Designing an antibody against a Variovorax NUDIX hydrolase

The surface this antibody covers on its target, a NUDIX hydrolase from Variovorax, combines largely hydrophobic strands, an acidic loop and short stretches of helix. The binder is an Fv, made of heavy and light variable domains.

Target sequence: MSISDDTWPFSDAPNVACFTVRSIMNEAAPILLVFHDEDDGAWQMLPGGGADASEAMIVGLKQLVQLDETLVELANLPLGWFARREDKNSPWISRPRAEFPAD

Starting design: VH: QVQLVQSGAEVKKPGSSVKVSCKASGGGGIVLSISWVRQAPGQGLEYLGYIGFVRDTVRYNQKFKGRVTITADKSTSTAYMELSSLRSEDTAVYYCARGTGGYSPRSGLAYWGQGTMVTVSS VL: DVVMTQSPLSLPVTLGQPASISCRSSQSLLDSDGNTYLYWFQQRPGQSPRRLIYKVSNRASGVPDRFSGSGSGTDFTLKISRVEAEDVGVYYCMQSLEFPLTFGQGTKLEIK

Predicted complex (target, then binder):
């Protein structure tokens, strides 16, 4: 189902700020790692292989949902949690951010 | 798992400068901002300023404007704070700190570095 | 700058007894987004500060439930329901609504 203003599943407004990277927005890298930040309620939408701030950009939440509609599955991801998946066809797995694996 | 690792202690003469580094790692996500806070011996905490990595925003507490310079290397998630024209009252532990996300100073200071002692003496 | 005033500045407490620390801001910390930007930190002797409470009443990860925060507007309280030996240190409130971020003077908690 296409996401529209009438079926918006997030409690956040469609224009809430999200941090992402140029490889997702410009180069079709898959979104594999998502954070819902406890401090300010912002979202981070990232590739699985790592990213740094030199590639960072800010977009609206609706832009990212239009790019990858599987993000609607995370509409209820609690503040302070992350979600990750192996590839764009794998299910999301969600955990508190404190449990993010050490490298 | 978030780690902020600072450069080592410094002993400086009055009138000189010091540059402290802070490398952020771990915890996933992008490092979006780094704040700097200092604590003179036996004293409270004093905010110096921050750098936001996404929009290259730097803001300084006006108390330190003109003497403090905050910079970053985004590719290594490293921030730097340089304090010039050092005086004895600048003797303090200097901390870097960051929130869990966001680039705004309104992000709480969830994670703190180990601190860098800067001693200014003749 | 927003002035943060803590009381008491020194707080001797008997082990197992409750402790209460007050923080007052010179202006409301409530933002138009509905959040109140008030935080509590603990600094044990010889250590870096550690965040205990974010946005008035939310415990940070790993903080024991004997710590609780409350308040609104300009008046805020940190409570420890039963003080333990590891709670010795200095406690700071902080606001992040207005730049620069500002801290209270600190409250030194000691076991008597």
């Amino acid at each position: 189902m296409s996401i529209s203003d009438d079926t918006w599943p997030f409690s956040d407004a469609p224009n809430v700020a999200c941090f992402t990277v140029r490889s997702i927005m410009n180069e079709a890298a898959p979104i594999l790692l998502v954070f819902h930040d406890e401090d300010d309620g912002a979202w981070q939408m990232l590739p699985g292989g790592g990213a740094d701030a030199s590639e960072a950009m800010i977009v609206g939440l609706k832009q990212l949902v239009q790019l990858d509609e599987t993000l609607v599955e995370l509409a209820n991801l609690p503040l302070g949690w992350f979600a990750r998946r192996e590839d764009k066809n794998s299910p999301w797995i969600s955990r508190p951010r404190a449990e993010f694996p050490a490298d | 798992q978030v780690q902020l690792v600072q450069s080592g202690a410094e002993v400086k003469k009055p009138g000189s400068s010091v540059k402290v580094s802070c490398k952020a790692s771990g915890g996933g996500g992008i490092v979006l901002s780094i704040s700097w806070v200092r604590q003179a011996p036996g004293q409270g905490l004093e905010y110096l300023g921050y750098i936001g990595f996404v929009r290259d925003t730097v803001r300084y507490n006006q108390k330190f404007k003109g003497r403090v310079t905050i910079t970053a290397d985004k590719s290594t998630s490293t921030a730097y704070m340089e304090l010039s024209s050092l005086r004895s009252e600048d003797t303090a532990v200097y901390y870097c700190a960051r929130g869990t996300g966001g680039y705004s100073p309104r992000s709480g200071l969830a994670y703190w570095g180990q601190g860098t002692m800067v001693t200014v003496s003749s | 700058d927003v002035v943060m005033t803590q009381s008491p500045l020194s707080l001797p407490v008997t082990l197992g007894q409750p402790a209460s620390i007050s923080c007052r801001s010179s202006q409301s910390l409530l933002d138009s987004d509905g959040n109140t930007y008030l935080y509590w930190f603990q600094q044990r002797p010889g250590q870096s500060p550690r965040r205990l409470i974010y946005k008035v009443s939310n415990r940070a990860s790993g903080v024991p439930d004997r710590f609780s925060g409350s308040g609104s507007g300009t008046d805020f309280t940190l409570k420890i329901s039963r003080v333990e030996a590891e709670d010795v240190g200095v406690y700071y409130c902080m606001q992040s609504l207005e730049f620069p971020l500002t801290f209270g003077q600190g409250t030194k908690l000691e076991i008597k």

All structures and binding outcomes here are computer predictions, not measurements. Numbering is sequential along each chain, not by an antibody scheme. Binder residues are marked heavy or light, and all others belong to the target.

1. Q: Heavy V54 in CDR-H2 rests against target F19, A56 and I58, while heavy T100 in CDR-H3 touches E38 and hydrogen-bonds to D39 and R97. What does heavy V54G + T100N do? A: Computed binding goes down sharply, and the complex cannot be modelled reliably. Glycine probably gives up hydrophobic contact, though the asparagine may share the blame.

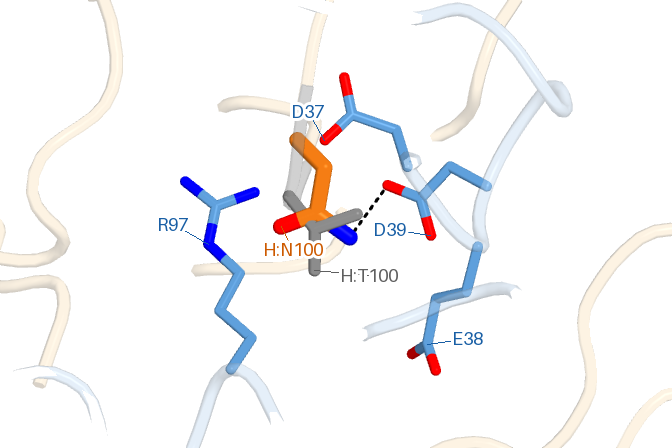
Heavy T100N beside target D37, E38, D39 and R97, with the old side chain gray, the new one orange and target residues blue. Only one of the repeated predictions is pictured each time, with dashes for its possible hydrogen bonds; the text follows the consensus of the predictions, so the two can differ.

2. Q: Heavy I30 in CDR-H1 lies against target L46, A51, D52 and A53, its backbone hydrogen-bonded to Q44. How does heavy I30T fare? A: It is predicted to be very harmful, leaving no dependable binding geometry. The smaller, more polar threonine is presumably a poor match for this mostly nonpolar patch.

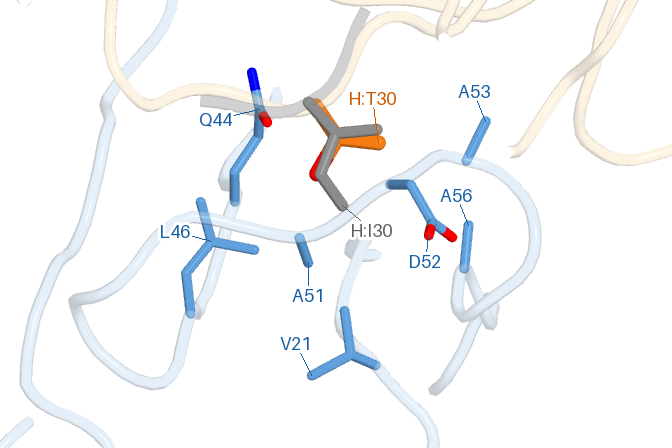
Heavy I30T among target Q44, L46, A51, D52 and A53.

3. Q: Heavy G29 grazes target F35, Q44, L46 and R97, and heavy T100 engages E38, D39 and R97. What follows from heavy G29S + T100S? A: Predicted binding is improved, making this the best design so far. Heavy S29 meets F35 and hydrogen-bonds to R97. Heavy S100 bonds to D37 instead of D39, and the backbones of heavy G101 and heavy S104 gain bonds to D37 and D40, respectively. Small hydroxyl groups seem to suit these sites, but neither serine can be credited alone.

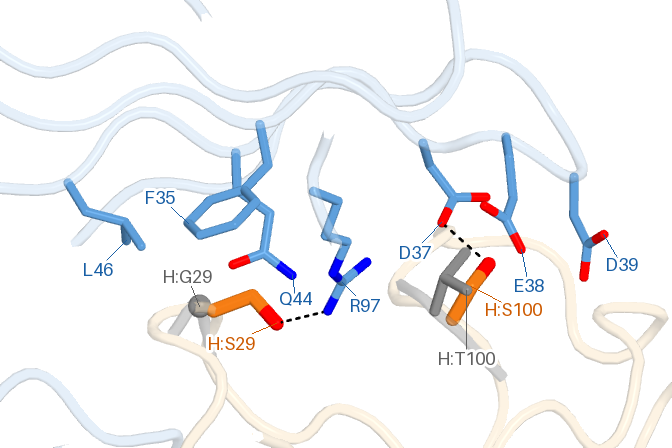
Heavy G29S + T100S with target F35, D37, D39 and R97.

4. Q: The backbone of heavy G101 now hydrogen-bonds to target D37 and Q44. What happens with heavy G101K? A: It is expected to reduce affinity greatly, and no credible complex emerges. Although lysine complements the nearby acids in charge, the loop may need glycine's small size or flexibility to approach them.

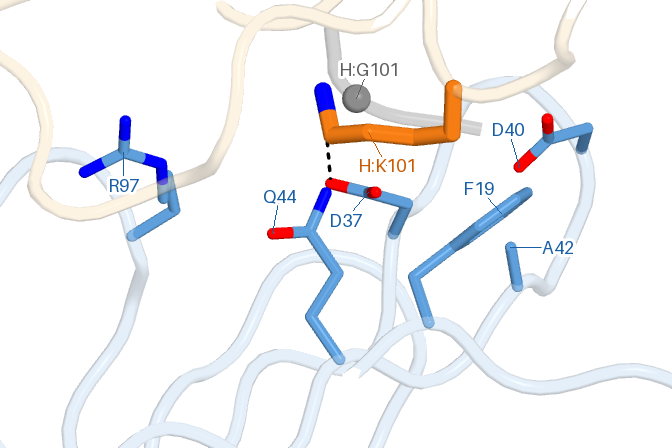
Heavy G101K near target D37, D40 and Q44.

5. Q: Heavy S29 contacts target F35 and R97, heavy V31 brushes A53, and heavy S100 engages D37, E38 and R97. What about heavy S29Q + V31P + S100T? A: Computed binding goes down steeply. The glutamine still reaches F35 and R97, the proline still brushes A53, and the threonine bonds to D37 and D39. However, CDR-H3 loses backbone bonds to D40, Q44 and R97, suggesting a less well seated loop.

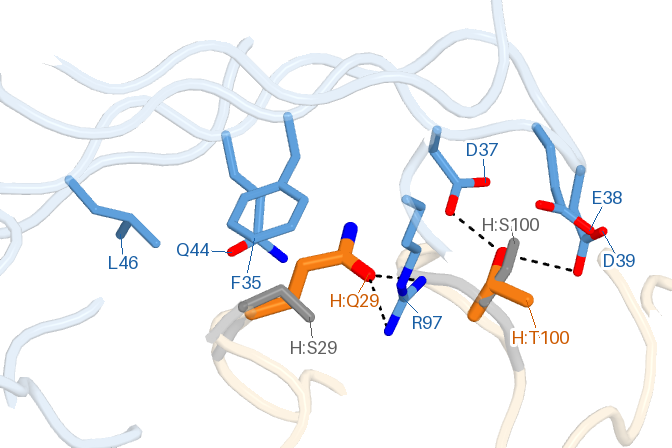
Heavy S29Q + S100T with target F35, D37, D39 and R97.

6. Q: Heavy I30 bonds to target Q44 and sits against L46, A51 and D52, while heavy R55 skims I58 and heavy Y111 skims R97. What does heavy I30P + R55N + Y111L do? A: Predicted binding is greatly reduced, with no trustworthy placement of the antibody. Proline restricts the backbone and lacks an amide hydrogen, so it may disrupt the Q44 bond, though its effect is not isolated.

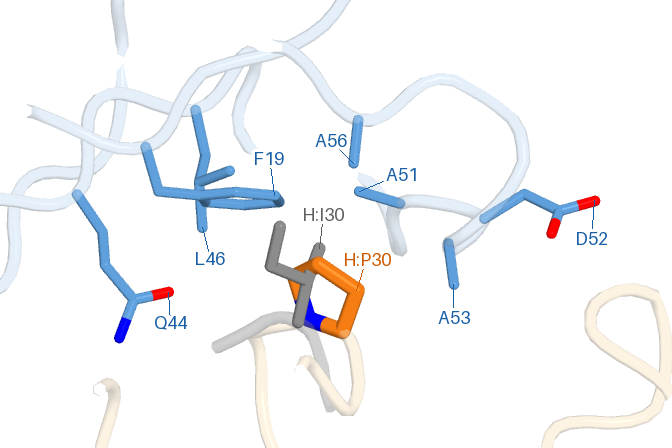
Heavy I30P among target Q44, L46, A51 and D52.

7. Q: Heavy S100 hydrogen-bonds to target D37 and R97, and heavy Y111 just reaches R97. How does heavy S100R + Y111W fare? A: The pair is predicted to be very harmful. The arginine forms a salt bridge with E38 but drops the serine's bonds, other CDR-H3 backbone bonds disappear, and the tryptophan remains peripheral. Charge pairing apparently cannot make up for a disturbed loop.

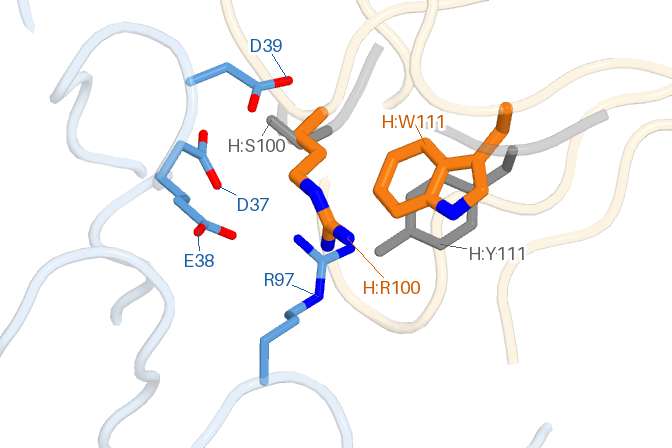
Heavy S100R + Y111W beside target D37, E38, D39 and R97.

8. Q: Heavy S29 contacts target F35 and R97, heavy S100 bonds to D37, and heavy S107 grazes D39 and D40. What comes of heavy S29G + S100T + S107E? A: Computed binding goes far down. Reverting the serines loosens the F35 contact and removes their side-chain bonds to R97 and D37, although the threonine regains D39. The glutamate lies against D40, where like charges may add a penalty.

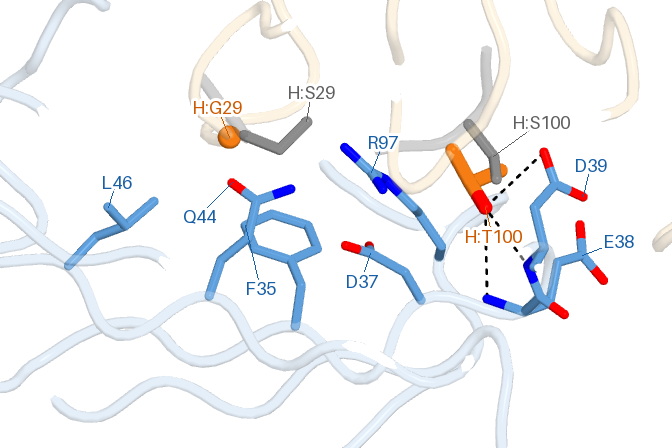
Heavy S29G + S100T with target F35, D37, D39 and R97.

9. Q: Heavy S29 sits on target F35, heavy L32 rests on F19, and light Y39 brushes D39. What happens with heavy S29Y + heavy L32G + light Y39N? A: The combination is expected to reduce affinity severely, and the binding geometry becomes uncertain. Crowding by the new tyrosine and lost cover over F19 are both plausible causes.

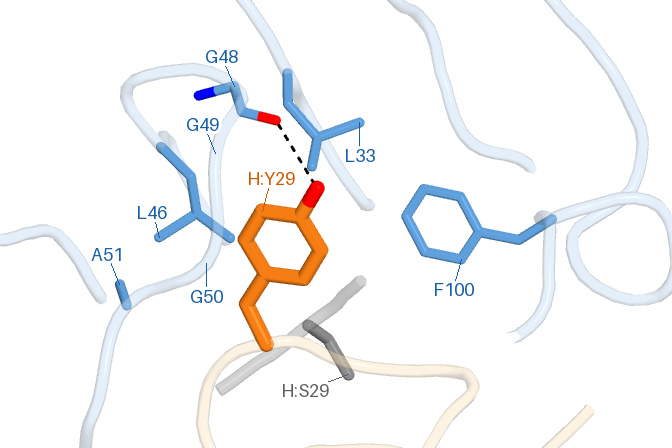
Heavy S29Y near target L33, L46, A51 and F100.

10. Q: Heavy F53 in CDR-H2 presses against target A53. What does heavy F53L do? A: Computed binding goes up, and the leucine joins the round 3 serines in the best design so far. It only grazes target A53, while heavy V54 gains contact with A56 and heavy S107 with D39. Some hydrogen bonds elsewhere are lost, so the explanation is incomplete, but a smaller side chain may let its neighbours settle.

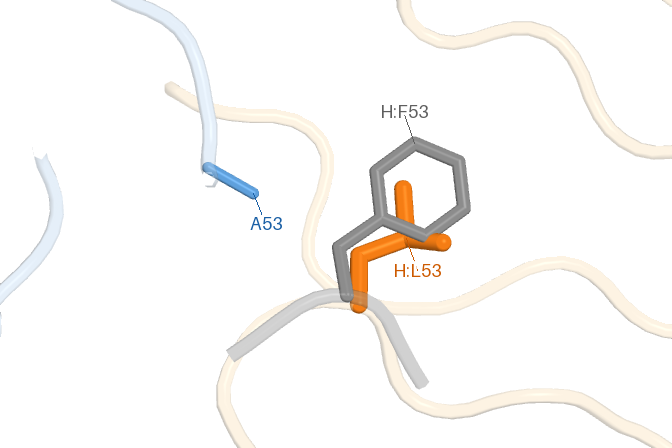
Heavy F53L beside target A53.

11. Q: Heavy G28 lightly contacts target L33, F35, L46 and F100, while the backbones of heavy G101 and heavy G108 bond to D37 and D39, respectively. What about heavy G28I + G101R + G108H? A: Predicted binding is sharply reduced, and no reliable complex forms. As in round 4, a long side chain replaces heavy G101, which could be enough to explain the loss.

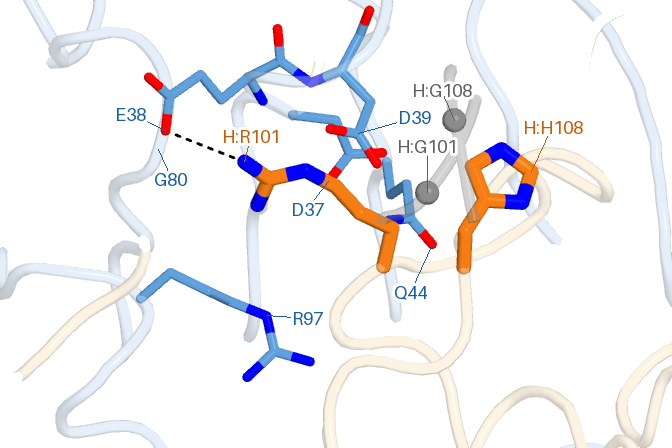
Heavy G101R + G108H with target D37, D39, Q44 and R97.

12. Q: Heavy G108 reaches target D39 through a backbone hydrogen bond. How does heavy G108K fare? A: It is predicted to be harmless, with no clear gain, and is not carried forward. The lysine makes no lasting target contact. Gains by CDR-H3 at Q44 and D40 may offset losses by CDR-H2 at F19 and I58.

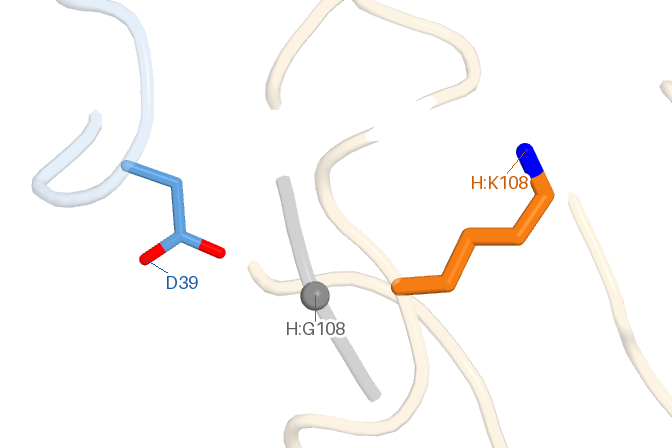
Heavy G108K beside target D39.

13. Q: Heavy L32 rests on target F19, and heavy L53 skims target A53. What follows from heavy L32M + L53I? A: Computed binding goes down a long way. The methionine keeps F19 and the isoleucine sits closer to A53, while heavy I30 trades D52 for A56 and heavy V54 loses F19 and I58. Side-chain shape may matter here, but the contacts do not readily explain so large a drop.

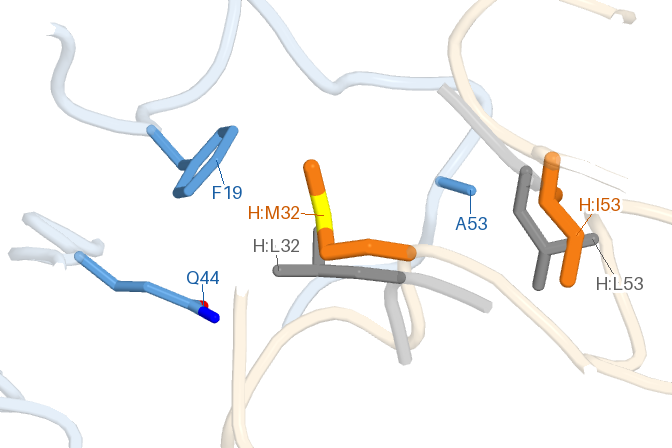
Heavy L32M + L53I with target F19, Q44 and A53.

14. Q: Heavy R55 lies against target I58, whereas heavy G99 and light L101 have no persistent target contact. What does heavy R55F + heavy G99R + light L101P do? A: It is expected to enhance affinity, and all three mutations enter the best design so far. The phenylalanine keeps the I58 contact, and the other new residues stay off the target. Heavy Q1 gains a backbone bond to F100 and heavy S104 to D40, though heavy V54 leaves F19 and I58. An aromatic ring plausibly suits nonpolar I58, but the other mutations could help indirectly.

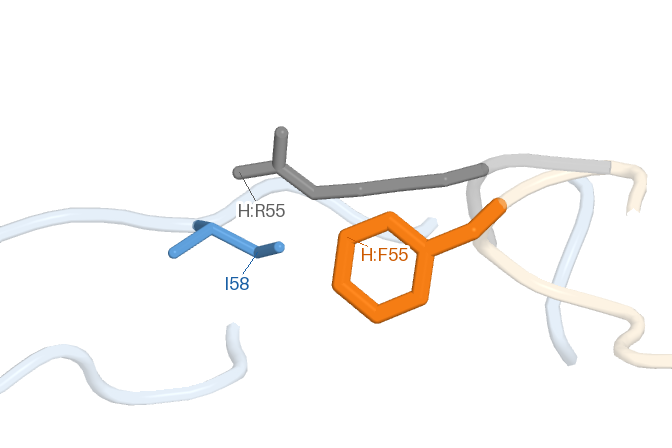
Heavy R55F beside target I58.

15. Q: Heavy G28 shares a backbone hydrogen bond with target A51, heavy V54 touches A56, and light S61 grazes A98. What comes of heavy G28P + heavy V54I + light S61G? A: Predicted binding is reduced. The proline meets F35 and F100, the isoleucine adds F19, and the glycine still grazes A98. Losing the A51 bond and the bond from heavy Q1 to F100 may outweigh the added hydrophobic contact.

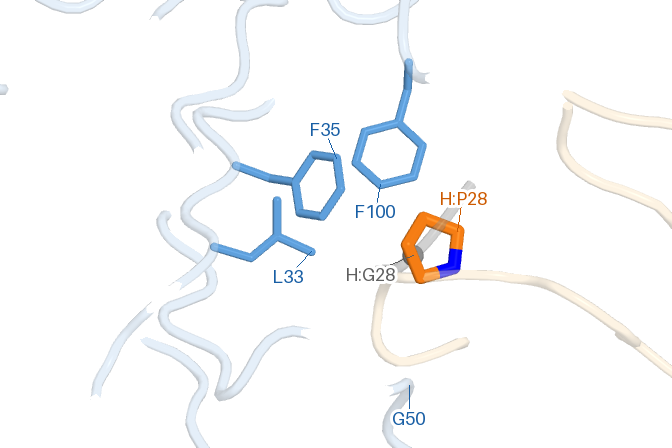
Heavy G28P among target L33, F35, G50 and F100.

16. Q: Heavy R98 sits close to target R97, another positive charge. What happens with heavy R98K? A: Predicted binding is essentially unchanged, and the mutation is not kept. Lysine leaves a positive charge near R97, so any repulsion probably persists.

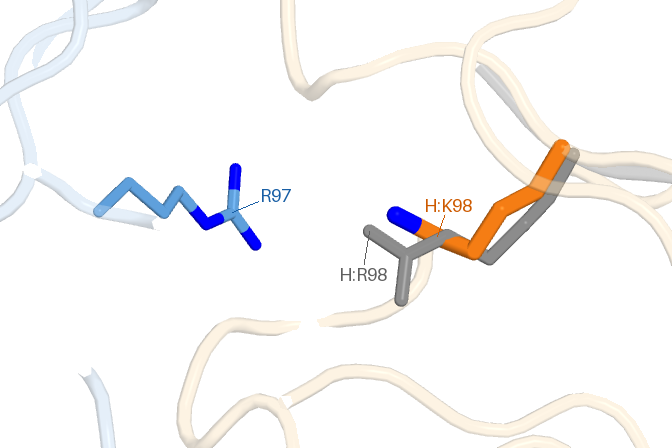
Heavy R98K beside target R97.

The best design overall comes from round 14, with predicted binding far better than at the start. It carries heavy G29S + F53L + R55F + G99R + T100S and light L101P.

Final design: VH: QVQLVQSGAEVKKPGSSVKVSCKASGGGSIVLSISWVRQAPGQGLEYLGYIGLVFDTVRYNQKFKGRVTITADKSTSTAYMELSSLRSEDTAVYYCARRSGGYSPRSGLAYWGQGTMVTVSS VL: DVVMTQSPLSLPVTLGQPASISCRSSQSLLDSDGNTYLYWFQQRPGQSPRRLIYKVSNRASGVPDRFSGSGSGTDFTLKISRVEAEDVGVYYCMQSLEFPPTFGQGTKLEIK

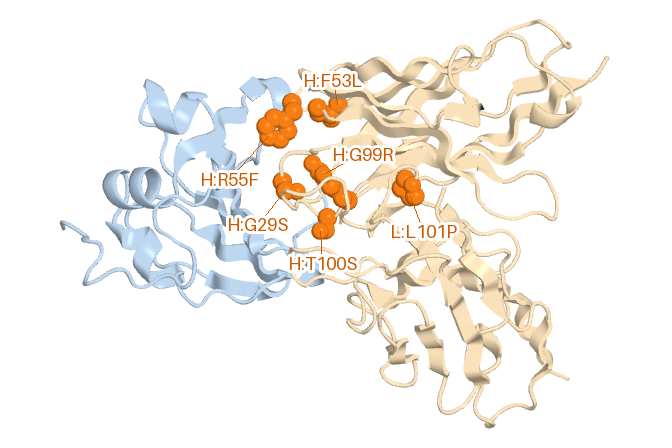
The final complex, with the target pale blue, the binder pale orange and side chains that differ from the start shown as orange spheres.

Against this target, the predictions favor hydrophobic side chains over the nonpolar surface: isoleucine at heavy 30 against L46 and its neighbours, and leucine over phenylalanine at heavy 53. The favored design also places heavy L32 and heavy Y103 on F19, heavy V54 on A56 and heavy F55 on I58, though none is tested alone.

At the polar sites, they favor small residues and backbone hydrogen bonds: serines at heavy 29 and heavy 100, taken together, for R97 and D37, and glycine at heavy 101. Light R51 and light K55 supply salt bridges to E38 and D39.

They argue against threonine at heavy 30 and long basic side chains at heavy 101. Less certainly, because those mutations come in groups, they also disfavor larger residues at heavy 29 or heavy 100, prolines in CDR-H1, and glycine in place of hydrophobic contacts.